The target is ATP synthase subunit F from Eubacteriales.

Target sequence: MRYYCISDDPDVLTGMRLAGVDGVCATTSKEVEAAVAKVSADPSVAVLLVTDGCYALYPERLDELKLTAEHPLVNIISDSRGSRREPNFITRLINEAIGIKI

Starting binder: SPFDDEVVEVFVEVFRLETPNGREFIIIIVIFVGKKGNLGIYIYVSFKDEPEPRAFDFYIPNGKEKKVKIDIDVDDDGNVTVTVTVTPKPHN

Co-folded model of the target and the binder:
């Protein structure tokens, strides 16, 4: 029912909030651990979205949750952090292509 | 979000770009993939020199089984045009 995001990138959080997904910024292993514990204890959170960067900081508990938990459903967000100065057609998503023209 | 499908994957793309006259902006694209194959697409364009972002959202029923193309035009004046083109996948 409810979605929640843990991100080490504030821009990801901004985009998620525009999409109706609340979240928290976490940039250390302890911050990620605390956020995961809080979400796991909240029965209203059905889907937990975690950036690659946050996953790298605290992988063991997230792996356990992905394998064993009925709740929440854990998804690791694959994102691009690269700086792009000139737009190109980028095929990074299954069945999608993104073109940016300036 | 009125995304009425069980989310099974999320894709996020972040582009940090400049217009030809040097205006810095960020494009954030969030794509929700549902268990039924529906897509929720959210696009956020934020200029560093403006307080208000541009936001666009699209819902594509069964979009996982289709070709989806997202074209984003950004000009020096801050005009943003987003076109989402959806076509069936070709079969032999």
């Amino acid at each position: 029912m409810r979605y929640y995001c843990i991100s080490d990138d504030p821009d990801v959080l901004t985009g998620m909030r525009l999409a109706g997904v609340d979240g928290v910024c976490a940039t250390t292993s302890k911050e990620v651990e605390a956020a995961v514990a809080k979400v796991s204890a909240d029965p209203s959170v059905a889907v937990l979205l975690v950036t690659d960067g946050c996953y790298a900081l605290y992988p063991e508990r997230l792996d356990e949750l992905k394998l064993t938990a009925e709740h929440p459903l854990v998804n690791i967000i694959s994102d691009s952090r690269g700086s792009r100065r000139e737009p190109n057609f980028i095929t990074r998503l299954i069945n999608e292509a993104i073109g940016i023209k300036i | 979000s009125p995304f009425d499908d069980e989310v099974v994957e999320v894709f996020v793309e972040v582009f940090r770009l400049e217009t030809p006259n040097g205006r810095e902006f960020i494009i954030i694209i969030v794509i929700f993939v549902g268990k039924k194959g529906n897509l929720g697409i959210y696009i956020y364009v934020s200029f560093k020199d403006e307080p208000e972002p541009r936001a666009f959202d699209f819902y594509i029923p069964n979009g996982k089984e289709k070709k989806v193309k997202i074209d984003i035009d950004v000009d020096d004046d801050g005009n943003v045009t987003v076109t989402v083109t959806v076509t069936p996948k070709p079969h032999n």

All structures and effects on binding described here are computed, not measured.

Binder Val7 lies in a loop against target Tyr3. Is the swap V7I tolerated without loss of predicted affinity? Yes, with little change. Ile7 keeps that contact and reaches target Met1, to no evident benefit. The starting binder remains the template, the best design so far, which only an improvement replaces.

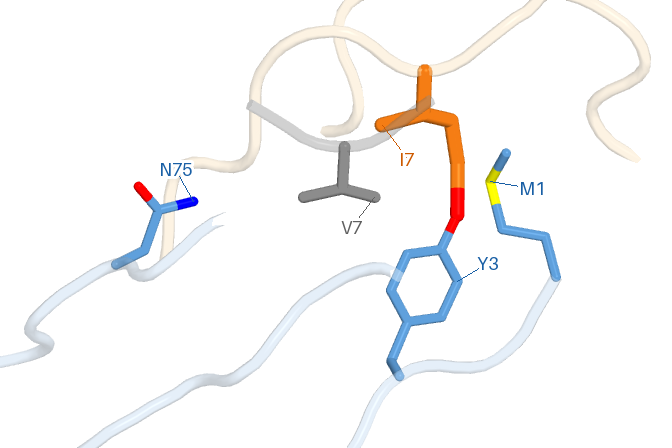
V7I near target Met1 and Tyr3, with the old side chain gray, the new one orange and target residues blue. In every panel, a dashed line is a polar contact in that particular model; the discussion ignores those that don't recur across predictions.

Does F15D, which replaces a first-strand ring resting on target Ile100, strengthen, weaken or preserve binding? It preserves it, by this prediction. Asp15 only grazes Ile100 and a few other contacts lapse, so the ring appears dispensable.

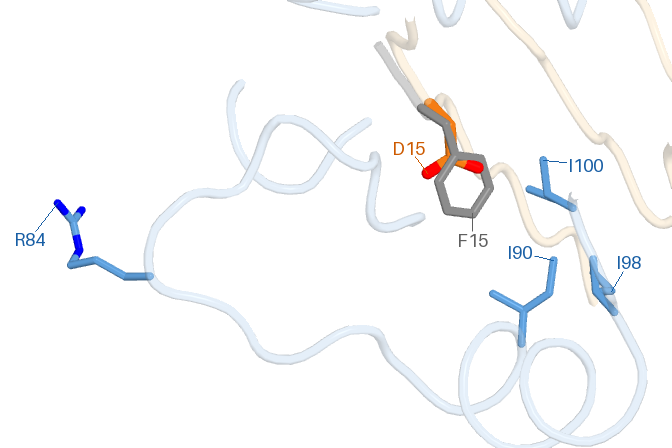
F15D near target Ile98 and Ile100.

Is it true that L39I, at a third-strand position with no lasting target contact, would leave binding unaffected? Yes, predicted binding is essentially unchanged. Ile39 finds no steady partner either.

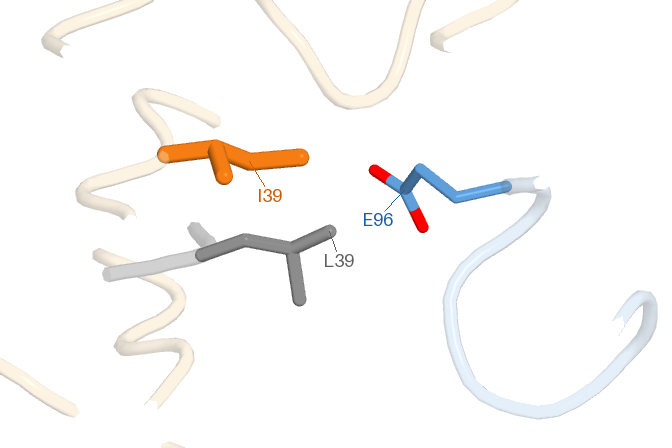
L39I with target Glu96.

On the binder's second strand, Val30 sits against target Gly15 and Met16. Is V30H tolerated? No, predicted affinity is lost. The binder cannot be placed reliably, so its contacts are unknown. A larger, polar ring probably fits poorly so close to the target helix.

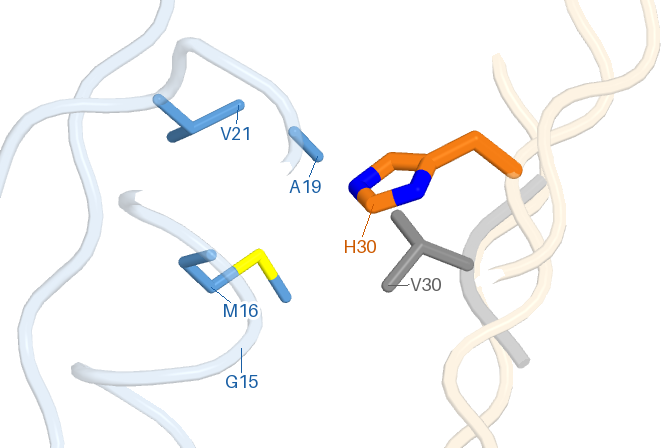
V30H beside target Gly15 and Met16.

Fifth-strand Lys67 brushes target Asn95, while binder Val68 brushes target Glu96 and Ala97. What is the best estimate for K67N with V68N? Binding is predicted to hold. Asn68 hydrogen-bonds to Glu96 and pairs backbones with Ala97, but such bonds may merely replace bonds to water.

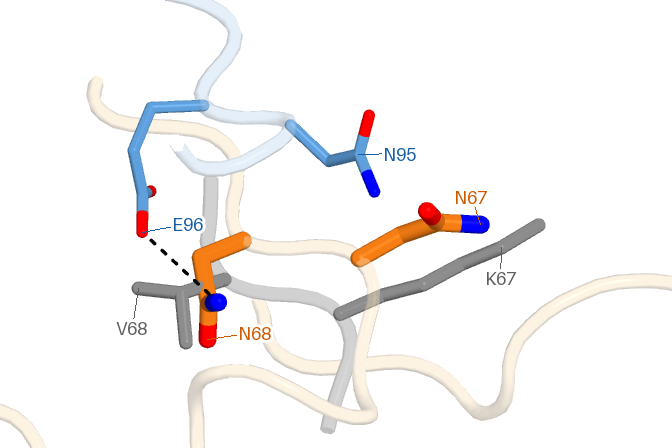
V68N and K67N near target Asn95 and Glu96.

Binder Ile26 leans on target Asp11, and binder Asp73 just reaches target Lys101. Would I26T with D73E leave binding unaffected? Yes, essentially, in the model. Both new residues keep the same partners, and neither swap alters charge.

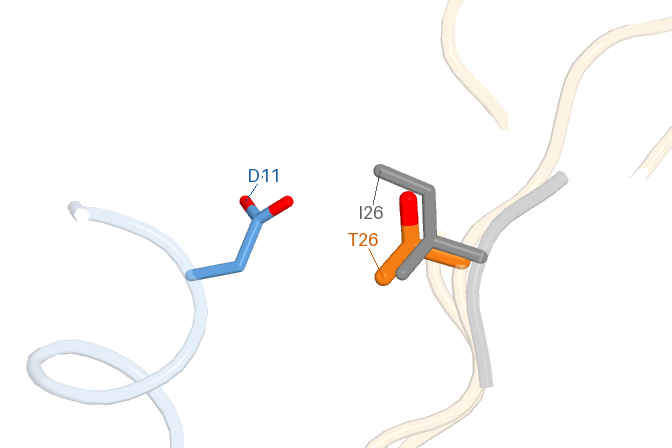
I26T beside target Asp11.

On the first strand, Phe11 contacts target Leu93, while binder Val12 nestles against target Val12 and Ile77 and pairs backbones with Ser78. Are F11L and V12H tolerated together? No, computed affinity falls, and no dependable pose emerges. Histidine may suit that nonpolar patch poorly, though this trial cannot separate the swaps.

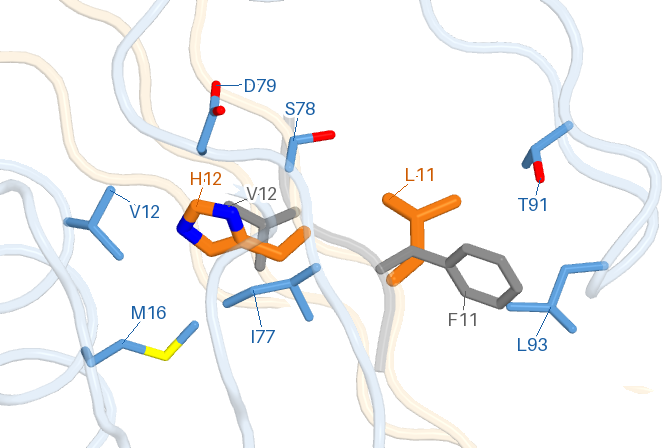
V12H and F11L among target Val12, Ile77, Ser78 and Leu93.

Binder Val12 meets target Val12 and Ile77, whereas binder Leu39 has no steady partner. Does V12K with L39K strengthen, weaken or preserve binding? It weakens it greatly, by this prediction, leaving no credible pose. Burying a charge at position 12 is a plausible cause, but Lys39 could also disturb the fold or interface.

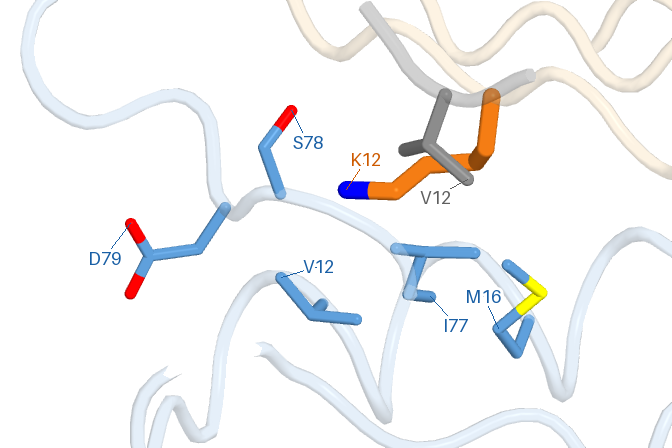
V12K facing target Val12, Met16 and Ile77.

Is it true that I28V, shortening a second-strand side chain that touches target Asp11, would leave binding unaffected? Yes, modelled binding hardly moves. Val28 touches target Gly15 instead, apparently an even trade.

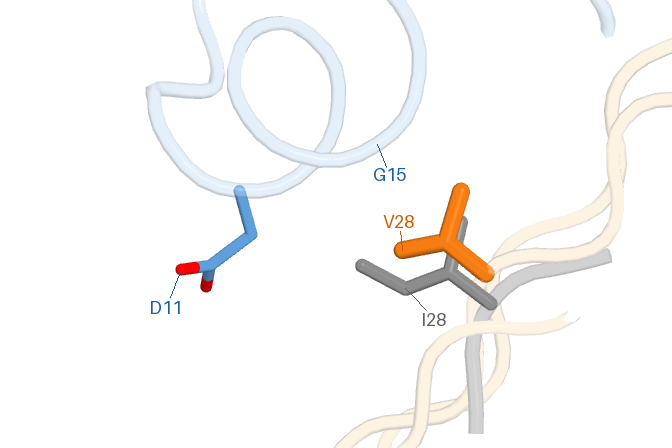
I28V near target Asp11 and Gly15.

Second-strand Ile26 rests on target Asp11, and the binder's loop residue Gly63 makes no consistent contact. Are I26K and G63A tolerated without loss of affinity? Yes, and predicted affinity even improves greatly, so both enter the template. Lys26 forms a salt bridge with Asp11, Ala63 meets target Phe89, and binder Glu9 gains hydrogen bonds to target Ser78 and Asn88. Charge pairing and added nonpolar contact could both help, and neither swap can take sole credit.

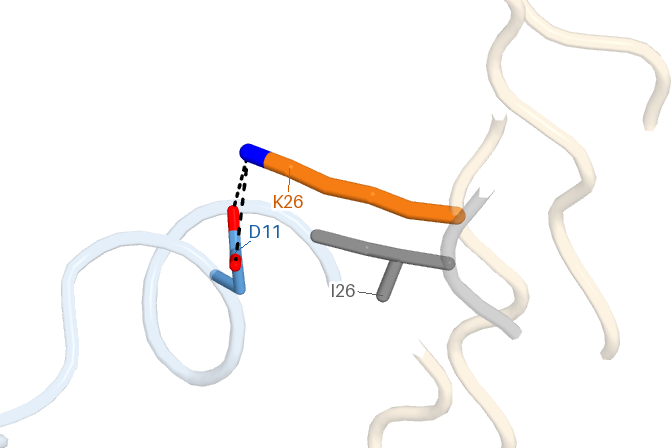
I26K beside target Asp11.

Binder Ser1 has no stable partner, while fifth-strand Ile70 touches target Ile98 and pairs backbones with Ala97 and Gly99. What is the best estimate for S1Y with I70D? Predicted binding weakens. The binder docks differently, with Asp70 hydrogen-bonding to the backbone of target Phe89, Ile90 and Thr91, and Tyr1 unengaged. The carboxylate probably suits its original nonpolar neighbour poorly, undoing the strand pairing there.

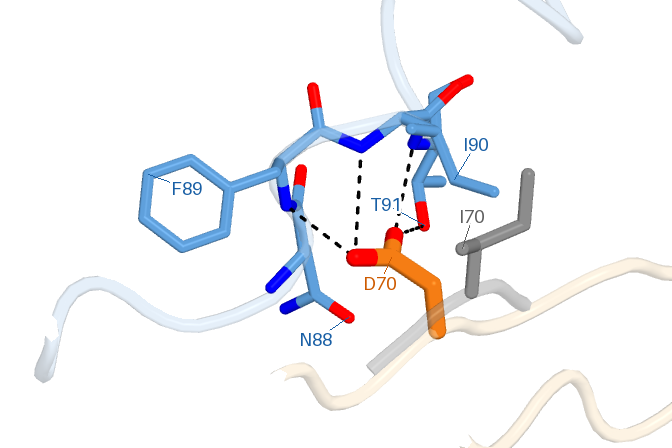
I70D near target Asn88, Phe89, Ile90 and Thr91, with the old binder laid onto the new pose.

Third-strand Tyr44 covers target Gly15 and Leu18 and hydrogen-bonds to the backbone of Leu18 and Ala19. Binder Lys64, in a loop, touches target Phe89. Would Y44F with K64E leave binding unaffected? No, predicted binding rises, and both join the template. Phe44 lies across Gly15, Leu18 and Ala19, while Glu64 still touches Phe89. The hydroxyl seems unnecessary on this nonpolar surface, but the gain could come from either swap.

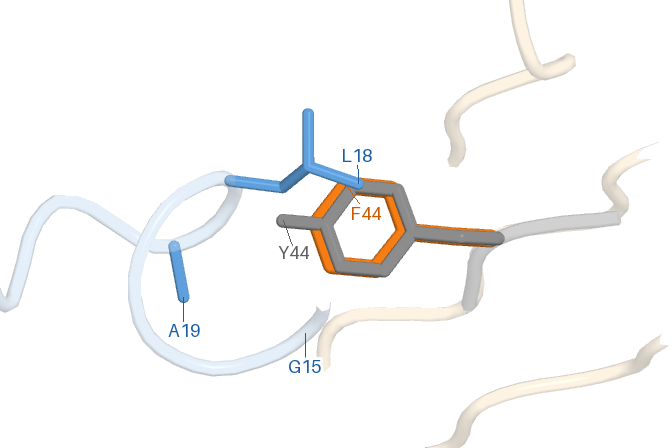
Y44F over target Gly15, Leu18 and Ala19.

Further along that strand, Ser46 has no regular contact with the target. Is S46I tolerated? Yes, and computed affinity even improves, so the template takes it up. Ile46 only skims target Thr14 and Leu18, which hardly explains the gain. It may extend the nonpolar face or steady the strand, as beta-branched residues often do.

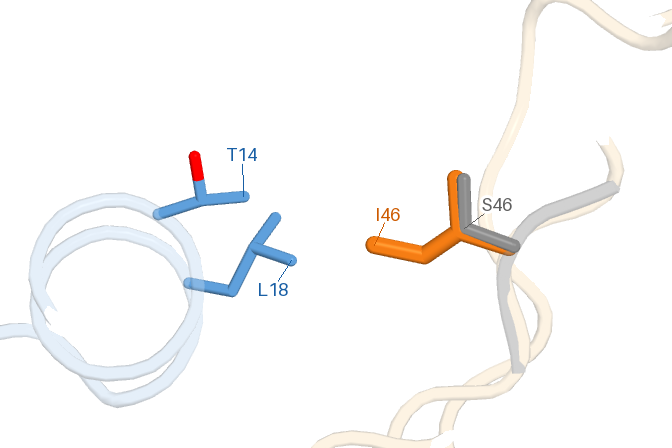
S46I near target Thr14 and Leu18.

Does V33I, enlarging a second-strand residue set against target Ile90, strengthen, weaken or preserve binding? It preserves it, by this prediction. Ile33 keeps the same partner, suggesting that valine already suffices.

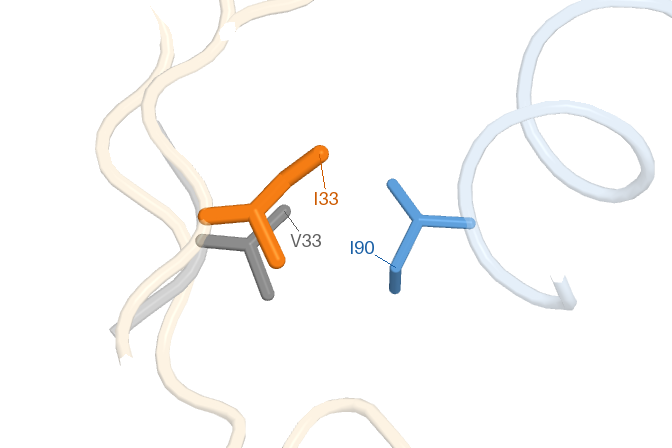
V33I beside target Ile90.

The binder's loop residue Asp5 grazes target Tyr3, and its Phe44 covers target Gly15, Leu18 and Ala19. Is it true that D5L with F44R would leave binding unaffected? No, predicted binding drops sharply. Leu5 still only grazes Tyr3, while Arg44 retains just Leu18, hydrogen-bonding to its backbone. A flexible, charged chain is probably a poor substitute for the ring, although binder Ser1 and Val7 also lose contacts with Tyr3.

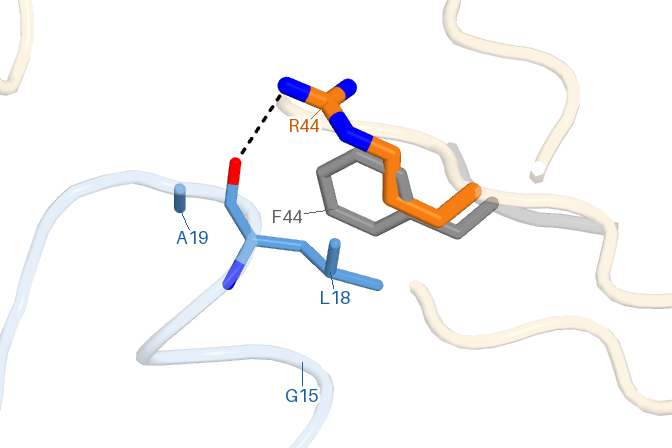
F44R over target Gly15, Leu18 and Ala19.

Binder Phe11 now sits among target Ser78, Ile90 and Ile94, and binder Pro20, in a loop, meets target Ile102. Are F11Y and P20K tolerated? Yes, with predicted affinity unchanged. Tyr11 leaves Ile90 but reaches target Asp79 and hydrogen-bonds to the Ser80 backbone, while Lys20 scarcely reaches Ile102. Gains and losses may cancel.

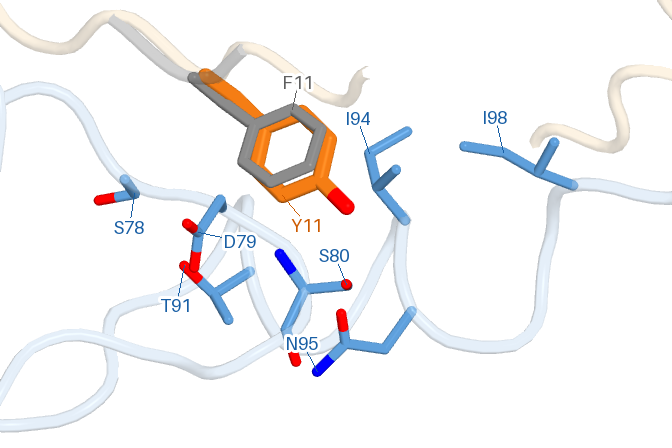
F11Y among target Ser78, Asp79, Ser80 and Ile94.

Binder Phe44 spans target Gly15, Leu18 and Ala19, while the binder's loop residue Asn62 lacks a steady partner. What is the best estimate for F44Y with N62D? Binding is predicted to hold. Tyr44 rests on Leu18 and Ala19 and regains its hydrogen bonds to their backbone. Either ring seems to serve, which cautions against crediting the earlier gain to Y44F alone.

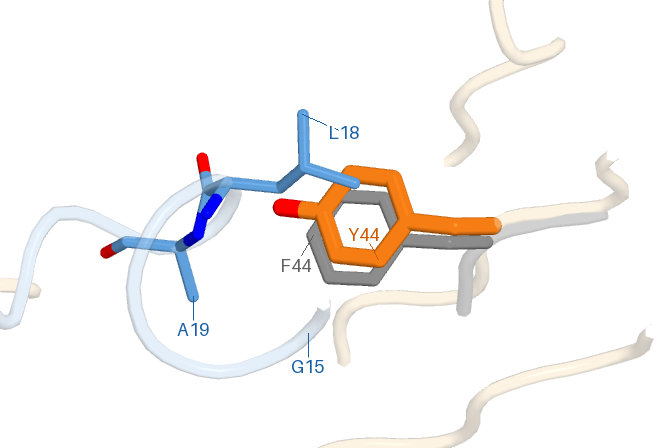
F44Y over target Gly15, Leu18 and Ala19.

Binder Arg16 forms salt bridges with target Asp9 and Asp11, and binder Phe32 contacts target Met16, Ala19 and Val21. Would R16D with F32I leave binding unaffected? Yes, essentially, in the model. Yet Asp16 sits near the like charge of Asp11, and Ile32 makes no lasting contact. Binder Phe3 settles onto target Tyr3 and Val21 and may compensate, but the contacts do not fully explain this tolerance.

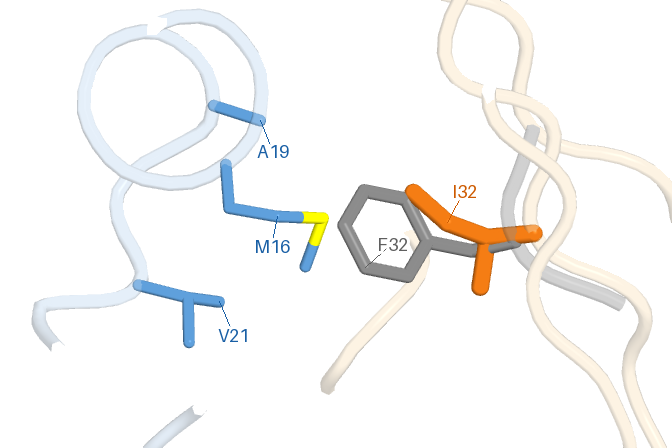
F32I near target Met16, Ala19 and Val21.

With binder Phe11 against target Ser78, Ile90 and Ile94, and binder Phe44 over target Gly15, Leu18 and Ala19, are F11Y and F44V tolerated? No, predicted affinity falls steeply. Tyr11 keeps those partners and adds a hydrogen bond to target Asn88, but Val44 reaches only Leu18. Since F11Y is tolerated in another pairing, the likelier cause is that valine is too small to cover the helix.

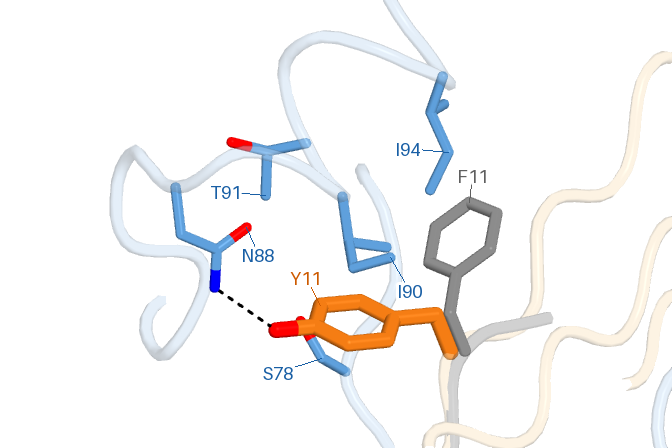
F11Y among target Ser78, Asn88, Ile90 and Ile94.

The best design overall carries I26K, Y44F, S46I, G63A and K64E, and is predicted to bind far better than the start.

Final binder: SPFDDEVVEVFVEVFRLETPNGREFKIIIVIFVGKKGNLGIYIFVIFKDEPEPRAFDFYIPNAEEKKVKIDIDVDDDGNVTVTVTVTPKPHN

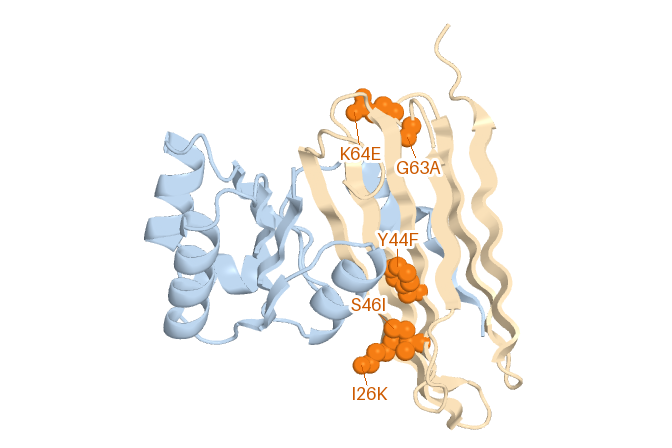
The final complex, with the target pale blue, the binder pale orange and side chains that differ from the start as orange spheres.

The predictions favor a binder whose sheet covers the target helix at Gly15, Leu18 and Ala19, with phenylalanine or tyrosine at binder position 44, a compact valine at 30 and isoleucine at 46. They also favor nonpolar residues at binder 12, against target Val12 and Ile77, and at binder 70, where the fifth strand pairs with the target backbone from Ala97 to Lys101. Binder Lys26 opposite target Asp11 and binder Ala63 against target Phe89 are supported as a pair, and binder Glu64 only alongside Phe44.

The predictions disfavor histidine at binder 30 and, judging from paired swaps, histidine or lysine at 12, aspartate at 70, and arginine or valine at 44. Binder positions 7, 15, 28 and 33 accept the swaps tried there with little predicted effect.